Student: The target is holo-[acyl-carrier-protein] synthase from an Actinomycetes bacterium.

Target sequence: MSQLPGVGIDLLEISRLEVALKRRPGLKLRLFDPGEIEFCERSRRPARQLATRFCAKEATIKALGLRSANMRDIVVCGGGMEPPRILLKGHAARVARDNGVSVSISLTHERGMAAAVAVTTRP

Starting nanobody, numbered sequentially along the chain: QVQLAETGGGLVQPGGARTLSCAASESIFKIGTMGWYRQAPGKPRELVAEINSYGNTIYGDSLKGRFTISRDNAANTVNLQMNNLAPEDTALYYCNAGFFTSRGDVEYWGQGTQVTVSS

Here is the predicted structure of the unmutated complex.
Amino acid sequence: MSQLPGVGIDLLEISRLEVALKRRPGLKLRLFDPGEIEFCERSRRPARQLATRFCAKEATIKALGLRSANMRDIVVCGGGMEPPRILLKGHAARVARDNGVSVSISLTHERGMAAAVAVTTRP
Amino acid sequence: QVQLAETGGGLVQPGGARTLSCAASESIFKIGTMGWYRQAPGKPRELVAEINSYGNTIYGDSLKGRFTISRDNAANTVNLQMNNLAPEDTALYYCNAGFFTSRGDVEYWGQGTQVTVSS
């Protein structure tokens, strides 16, 4: 009987991501789906929205027990007027399917920090 | 400080092909997403291709279909196959390796290798 961690949490200083995105021109597209970028950049302060989504991806990786994953295979959908959700692709999707789980998330930010939690759930 | 070594640059005729190779130490190769960026004179550096340790790839928008990135785990290299080269592909090509996490970020750049497509 295999055991998944089942829960993951991540915390990130928003300015660290903001500086990294400025310094490395390809990093944004490496970490985020184009739809995520489009959604976040409608905000006056896109860095906060991007940072919470990054945290959600990291939290999801931890909850699924992945050693590594393509960050674009873990996509945060929604988050404006509707609750945020996770869409899994590739290896992450295969792990979730093989274990019969889906992933639920919650995001937050306060002052200069972003955070997310991810929990695996059974249908 | 040299942590990545690019090879394979040089002069190429239009329509030609070339493979760039980036050698990395085992520790760098294992931890990160590796990729290729390029910078033509007077233009910003742009993403060409990236590949993670699982083999997943991302390509720059204008480069899909002509360029292929791959990993050679036995040699600890990442290779960029470039086909149907045009003068617009003339640039200094950089290997990049690293990761960004909530706990820390590490990034390595090569010195770059010049690809020149003669008109």
């Amino acid at each position: 009987m295999s055991q998944l961690p089942g829960v993951g949490i991540d915390l990130l200083e928003i300015s660290r991501l903001e500086v990294a995105l400025k310094r490395r021109p390809g990093l944004k597209l490496r970490l985020f789906d184009p739809g995520e970028i489009e959604f976040c950049e409608r905000s006056r302060r896109p860095a906060r929205q991007l940072a919470t989504r990054f945290c959600a991806k990291e939290a999801t990786i931890k909850a699924l027990g992945l050693r590594s994953a393509n960050m674009r295979d873990i996509v945060v959908c929604g988050g404006g007027m509707e609750p945020p959700r996770i869409l899994l692709k590739g290896h992450a999707a295969r792990v979730a399917r093989d274990n019969g789980v889906s992933v639920s998330i919650s995001l937050t930010h306060e002052r200069g920090m972003a955070a997310a939690v991810a929990v695996t759930t059974r249908p | 400080q040299v942590q990545l070594a690019e090879t394979g640059g040089g002069l190429v005729q239009p329509g030609g092909a070339r493979t760039l190779s980036c050698a990395a130490s085992e520790s760098i190769f294992k931890i990160g997403t590796m990729g290729w960026y390029r910078q033509a004179p007077g233009k910003p550096r742009e993403l060409v291709a990236e590949i993670n340790s699982y083999g997943n790839t991302i390509y720059g928008d204008s480069l899909k279909g002509r360029f292929t990135i791959s990993r050679d785990n036995a040699a600890n290299t990442v290779n960029l196959q470039m086909n149907n080269l045009a003068p617009e592909d003339t640039a200094l090509y950089y290997c990049n390796a690293g990761f960004f996490t909530s706990r820390g970020d590490v990034e390595y750049w090569g010195q770059g290798t010049q690809v020149t497509v003669s008109s």

Tutor: All structures and binding effects here are computed rather than measured, so they may be mistaken.

Student: What happens with arginine in place of Ser53 and glycine in place of Ile58, both in the nanobody's CDR2?

Tutor: The starting nanobody has no reliable placement on the target, so neither old residue has known contacts. The pair is computed to be unfavorable. The variant's placement is also uncertain, leaving no structural explanation.

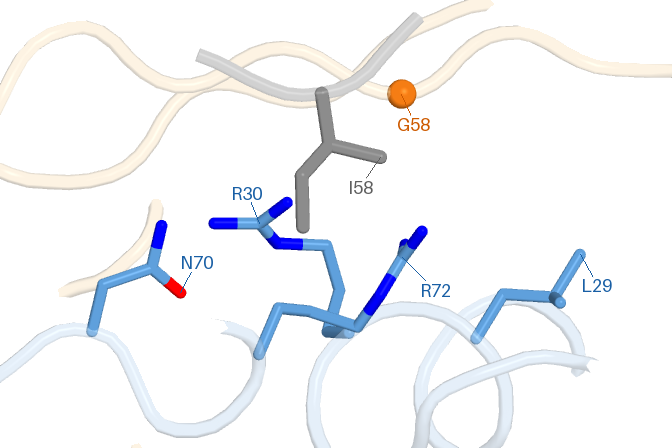
Glycine in place of Ile58 near target Leu29, Arg30 and Asn70, with the old side chain gray, the new residue orange and target residues blue. The close-ups each come from a single predicted structure, whose polar contacts are dashed; the discussion ignores those that don't recur across predictions.

Student: In CDR3, how about arginine in place of Ser102 and phenylalanine in place of Gly104?

Tutor: Their original partners are equally unknown. Predicted affinity falls, and these bulkier side chains still give no dependable binding mode.

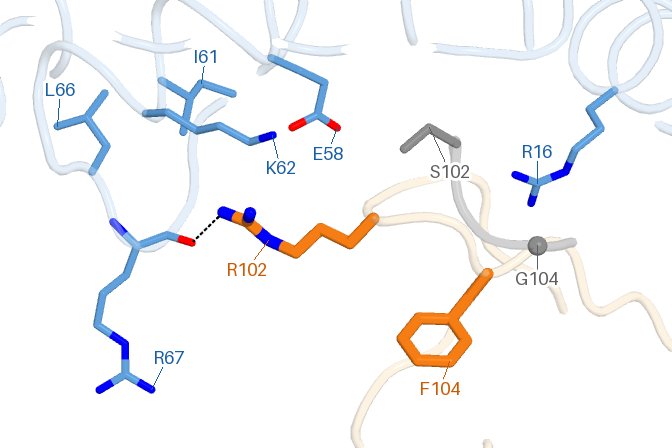
Arginine in place of Ser102 and phenylalanine in place of Gly104 with target Arg16, Glu58 and Lys62, the old binder overlaid on the new pose.

Student: Suppose arginine in place of Ser102 comes with serine in place of Asn52 and leucine in place of Phe100.

Tutor: None of the old residues has an established contact. This variant is predicted to weaken binding, and its position remains too uncertain to say why.

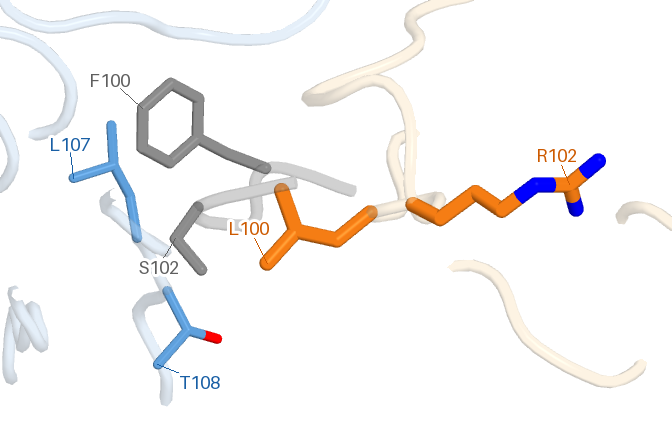
Leucine in place of Phe100 and arginine in place of Ser102 with target Leu107 and Thr108, the old binder overlaid on the new pose.

Student: And glutamate in place of Ser53, leucine in place of Phe100 and tyrosine in place of Glu107?

Tutor: Again there are no trustworthy contacts to start from. The combination is expected to reduce affinity, with no clear interface to interpret. The starting design remains the parent sequence.

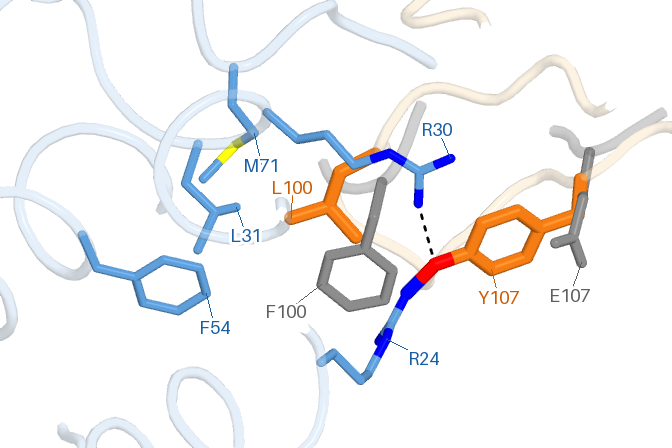
Leucine in place of Phe100 and tyrosine in place of Glu107 with target Arg24, Arg30 and Phe54, the old binder overlaid on the new pose.

Student: What about tyrosine in place of Thr33 in CDR1, with serine in place of Asn56 in CDR2?

Tutor: Neither old residue has a defined partner. Predicted affinity rises sharply, and the nanobody now has a credible placement. Tyr33 lies against Arg30 on a target helix, while Ser56 grazes Asn70 in a target loop. An aromatic ring offers arginine a broad surface, which may help, although the two mutations are not tested separately. Both enter the parent sequence.

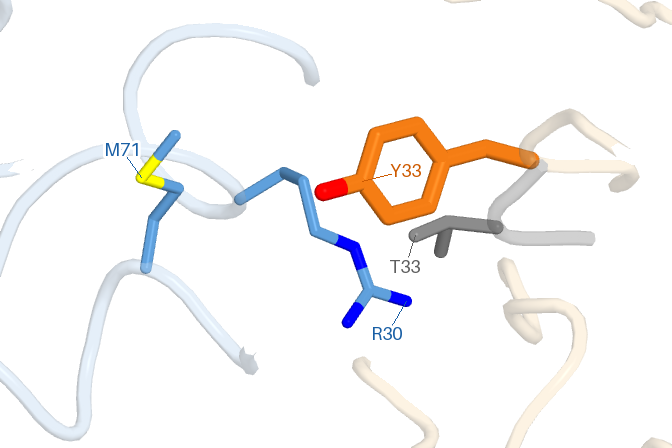
Tyrosine in place of Thr33, with target Arg30 and Met71.

Student: What do serine in place of Ile31 in CDR1 and aspartate in place of Gly98 in CDR3 do?

Tutor: Ile31 has no lasting target contact, and Gly98 only brushes target Arg24. Together the mutations are predicted to diminish binding greatly, and the placement becomes unreliable. The old contacts don't explain so large a loss, and either mutation could be responsible.

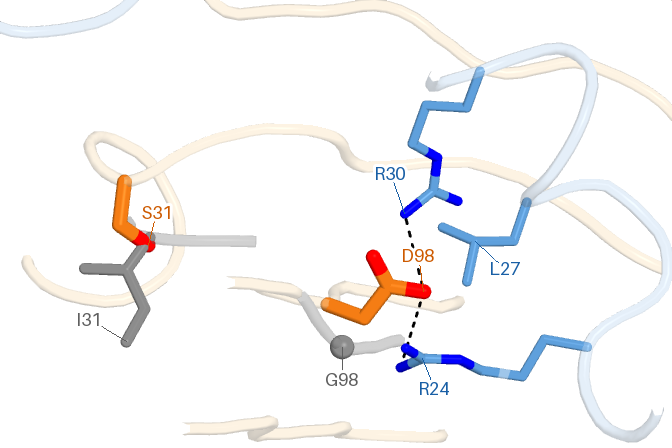
Aspartate in place of Gly98 and serine in place of Ile31, with target Arg24, Leu27 and Arg30.

Student: Now take aspartate in place of Gly98 with leucine in place of Phe99 and glutamate in place of Asp105.

Tutor: In the parent sequence, Gly98 and Phe99 skim Arg24, a target loop residue, and Asp105 forms a salt bridge with it. This set is expected to enhance affinity. Asp98 rests against target Arg24 and forms salt bridges with both it and target Arg30. Glu105 keeps its predecessor's bridge, Leu99 grazes target Arg30, and framework Trp109 now meets target Arg24.

An acid between two arginines plausibly helps, though no mutation earns sole credit. The previous loss may therefore reflect Ser31, or Asp98 may need its new companions. All three mutations carry forward.

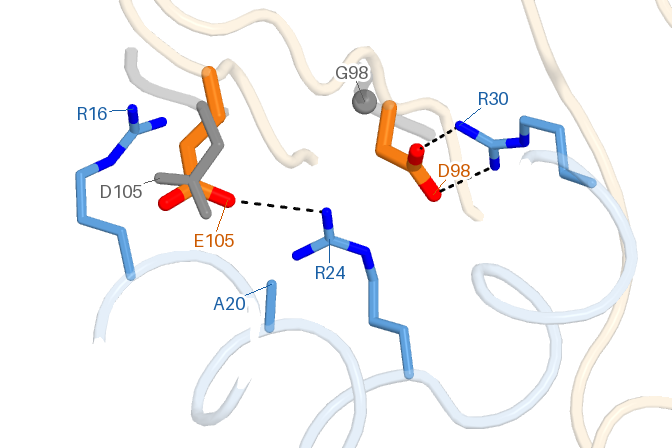
Glutamate in place of Asp105 and aspartate in place of Gly98, with target Arg16, Arg24 and Arg30.

Student: How do aspartate in place of Ser102 and tryptophan in place of Arg103 fare?

Tutor: Ser102 hydrogen-bonds to Asp10 and touches Leu12 on a target strand, and makes a backbone hydrogen bond with target Arg16. Arg103 just reaches that same arginine. The variant is computed to be highly unfavorable and has no dependable placement. Asp102 may be repelled by target Asp10, though the bulky tryptophan could also contribute.

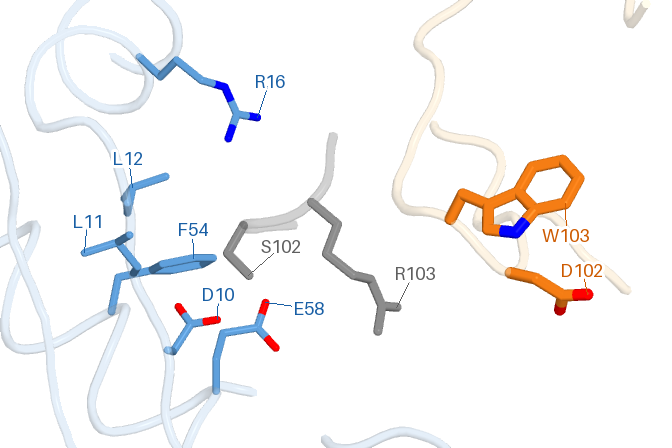
Tryptophan in place of Arg103 and aspartate in place of Ser102 with target Asp10, Leu12 and Arg16, the variant overlaid on the earlier pose.

Student: What about proline in place of Tyr33 and phenylalanine in place of Glu107?

Tutor: Tyr33 leans on target Arg30, while Glu107 forms salt bridges with target Arg23 and Arg24. Predicted affinity falls steeply. Pro33 hardly reaches target Arg30, and Phe107 still touches target Arg24 but cannot form salt bridges. The nanobody's Leu47 and Ile58 also lose their contacts with the helix carrying target Gly26, Leu29 and Arg30. New contacts elsewhere, including Tyr54 with target Arg67, apparently cannot compensate.

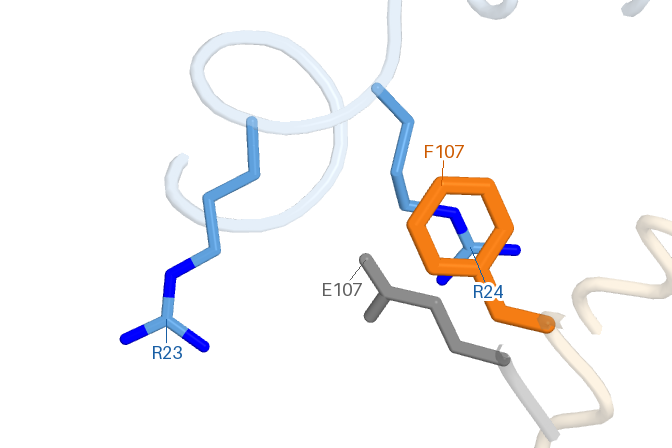
Phenylalanine in place of Glu107, with target Arg23 and Arg24.

Student: And isoleucine in place of Asn96 alone, at the base of CDR3?

Tutor: Asn96 makes only glancing contact with target Arg24. The mutation is predicted to strengthen binding. Ile96 sits snugly against that arginine, probably because a hydrophobic side chain suits its hydrocarbon stem, leaving the charged tip to nearby acids. Ile96 joins the parent sequence.

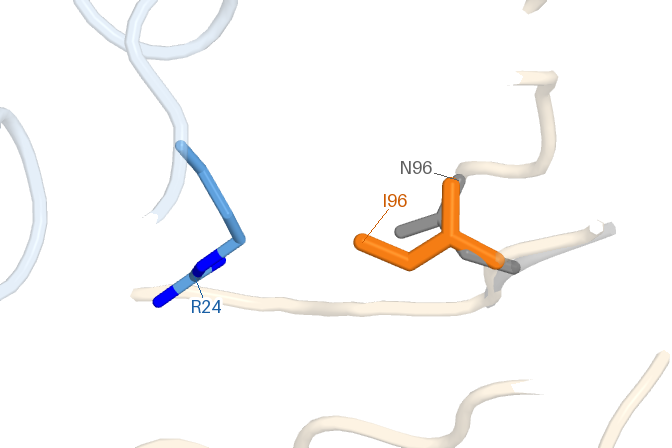
Isoleucine in place of Asn96, with target Arg24.

Student: Consider tyrosine in place of Gly32, aspartate in place of Tyr54 and leucine in place of Ile58.

Tutor: Gly32 has no steady partner, Tyr54 hydrogen-bonds to target Ser68, and Ile58 covers target Leu29 and Arg30. Predicted affinity is essentially unchanged. Leu58 preserves those contacts, while Tyr32 and Asp54 make no lasting ones. The bond to target Ser68 thus seems dispensable, unless the effects cancel. The parent sequence stays.

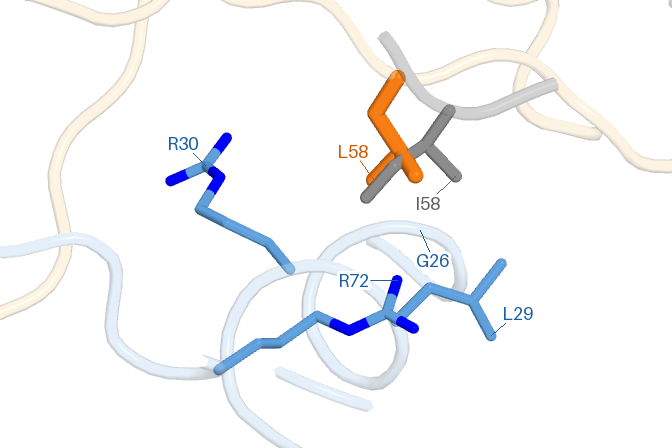
Leucine in place of Ile58, with target Gly26, Leu29 and Arg30.

Student: What follows from tryptophan in place of Glu50, tyrosine in place of Leu99 and tyrosine in place of Ser102?

Tutor: Glu50, in CDR2, forms a salt bridge with target Arg30, which Leu99 brushes. Ser102 has its hydrogen bonds with target Asp10 and Arg16. These mutations are expected to reduce affinity severely, and no reliable placement remains. Losing the salt bridge or crowding the interface with large rings could each explain it.

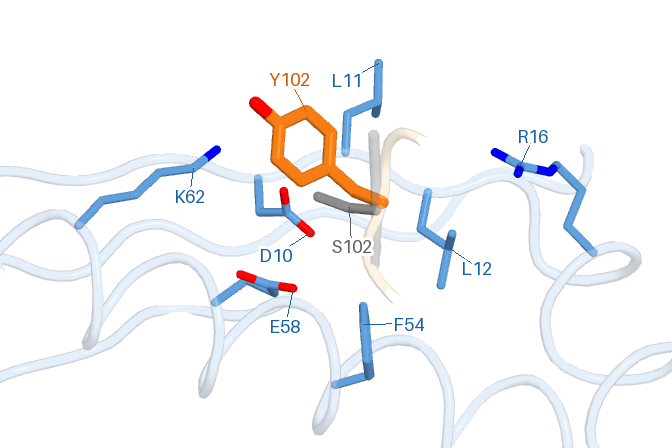
Tyrosine in place of Ser102, with target Asp10, Leu12 and Arg16.

Student: What does leucine in place of Phe100 do by itself?

Tutor: Phe100 nestles among target Leu12, Arg16, Leu17, Ala20, Leu27 and Phe54, a mostly hydrophobic pocket formed by helices and a strand. The mutation is predicted to weaken binding drastically, and the nanobody's position becomes uncertain. Leucine is hydrophobic too, so the pocket probably needs the size and flat shape of the ring.

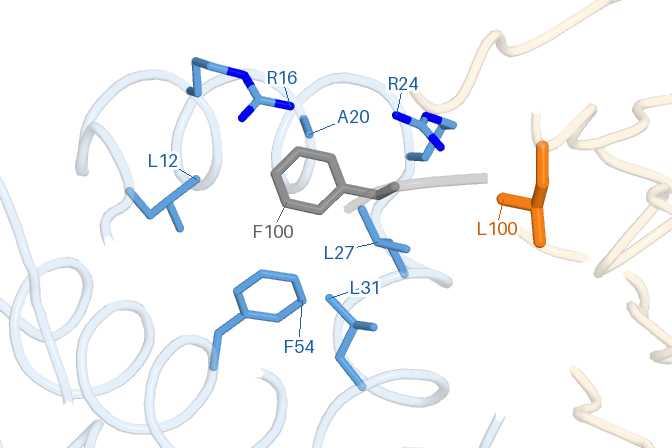
Leucine in place of Phe100 with target Leu12, Leu27 and Phe54, the variant overlaid on the earlier pose.

Student: How about aspartate in place of Ser56, serine in place of Ile96 and serine in place of Thr101?

Tutor: Ser56 skims target Asn70, Ile96 presses against target Arg24, and Thr101 makes a backbone hydrogen bond with target Arg16. Here predicted affinity falls a long way. Asp56 and Ser101 keep the old contacts, but Ser96 loses its hold, and Glu50 no longer lies closely against target Arg30. The loss at position 96 fits the earlier gain from isoleucine, though the other mutations may share responsibility.

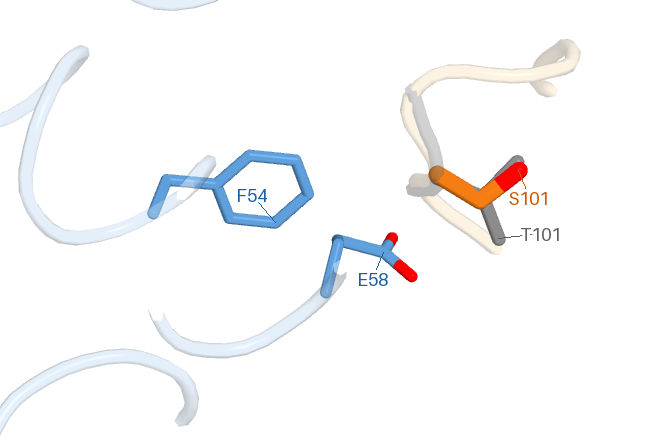
Serine in place of Thr101, with target Phe54 and Glu58.

Student: And leucine in place of Arg103?

Tutor: In this parent sequence, Arg103 sits near another positive charge, target Lys62. The mutation is computed to be strongly unfavorable. Leu103 finds no steady partner, the nanobody shifts, and Tyr54 loses its bond to target Ser68. Removing a repulsion would ordinarily help, so the contacts don't explain this result.

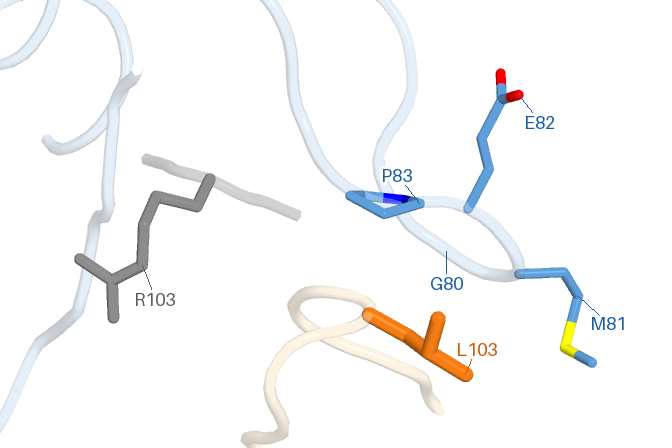
Leucine in place of Arg103 with target Met81, Glu82 and Pro83, the old binder overlaid on the new pose.

Student: What about tyrosine in place of Asn52, tyrosine in place of Phe100 and serine in place of Glu107?

Tutor: Asn52 has no lasting contact, Phe100 fills the pocket, and Glu107 pairs with target Arg23 and Arg24. The trio is predicted to diminish binding markedly, leaving no credible placement. Tyrosine's hydroxyl may suit the hydrophobic pocket poorly, and serine lacks the charge for salt bridges, but the effects cannot be separated.

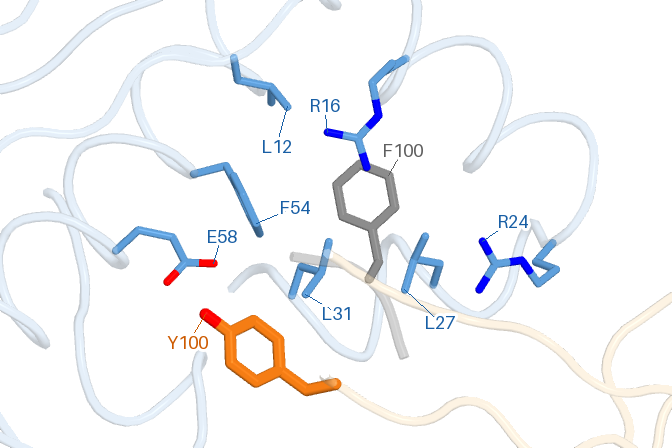
Tyrosine in place of Phe100 with target Leu12, Leu27 and Phe54, the variant overlaid on the earlier pose.

Student: Suppose we have valine in place of Tyr33 and phenylalanine in place of Leu99.

Tutor: Both old residues meet target Arg30, Tyr33 firmly and Leu99 lightly. This pair is expected to reduce affinity. Val33 still rests on that arginine, as Asp98 now does, and Phe99 grazes target Arg24 and Arg30. With contacts largely preserved, the cause is unclear. Valine may offer less surface than tyrosine, or position 99 may prefer leucine.

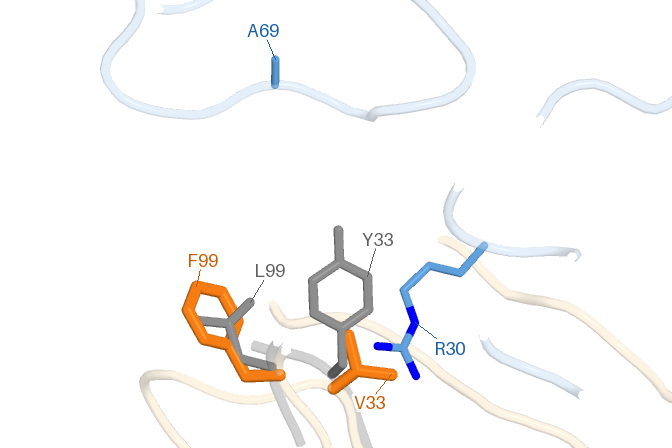
Valine in place of Tyr33 and phenylalanine in place of Leu99, with target Arg30 and Ala69.

Student: What happens with tryptophan in place of Leu99 and isoleucine in place of Thr101?

Tutor: Leu99 brushes target Arg30, and Thr101 has its backbone bond with target Arg16. Predicted affinity falls substantially. Ile101 keeps that bond, and Trp99 only skims target Arg24 and Arg30, so the contacts give no clear reason. Extra bulk or the loss of threonine's hydroxyl might disturb the CDR3 loop.

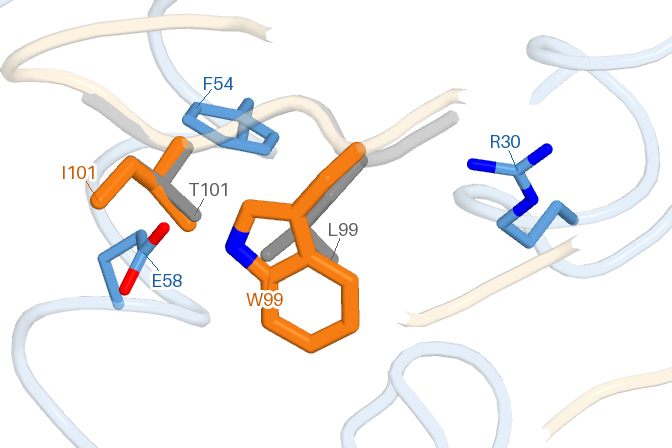
Isoleucine in place of Thr101 and tryptophan in place of Leu99, with target Arg30, Phe54 and Glu58.

Student: Which design comes out best overall?

Tutor: The parent sequence carrying Tyr33, Ser56, Ile96, Asp98, Leu99 and Glu105. It is predicted to boost binding greatly over the start, and its modelled interface is confident.

Final sequence: QVQLAETGGGLVQPGGARTLSCAASESIFKIGYMGWYRQAPGKPRELVAEINSYGSTIYGDSLKGRFTISRDNAANTVNLQMNNLAPEDTALYYCIADLFTSRGEVEYWGQGTQVTVSS

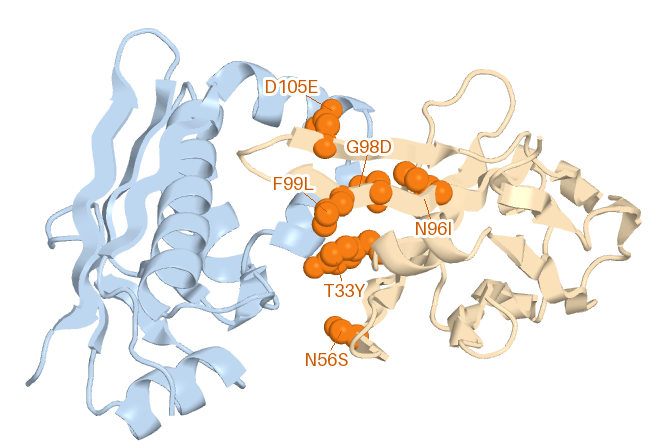
The final complex, with the target pale blue, the binder pale orange and side chains differing from the start shown as orange spheres.

Student: So what does this target want from a binder?

Tutor: The predictions favor phenylalanine at nanobody position 100, filling the hydrophobic pocket, and acids facing the target's arginines. Glu50 pairs with target Arg30, Asp98 with target Arg24 and Arg30, Glu105 with target Arg16 and Arg24, and Glu107 with target Arg23 and Arg24.

They also favor nonpolar surfaces around those arginines. Ile96 and framework Tyr37 and Trp109 flank target Arg24, while Tyr33 and isoleucine or leucine at position 58 lie against target Arg30. Small, polar Ser102 suits target Asp10, and Arg103 is worth keeping despite its unexplained role.

The clearest things to avoid are leucine at positions 100 and 103, each predicted to be costly alone. Evidence from combined mutations also argues against removing the acids at 50 and 107, placing aromatic rings at 99, putting bulk or charge at 102, and replacing Ile31, Tyr33, Ile96 or Thr101.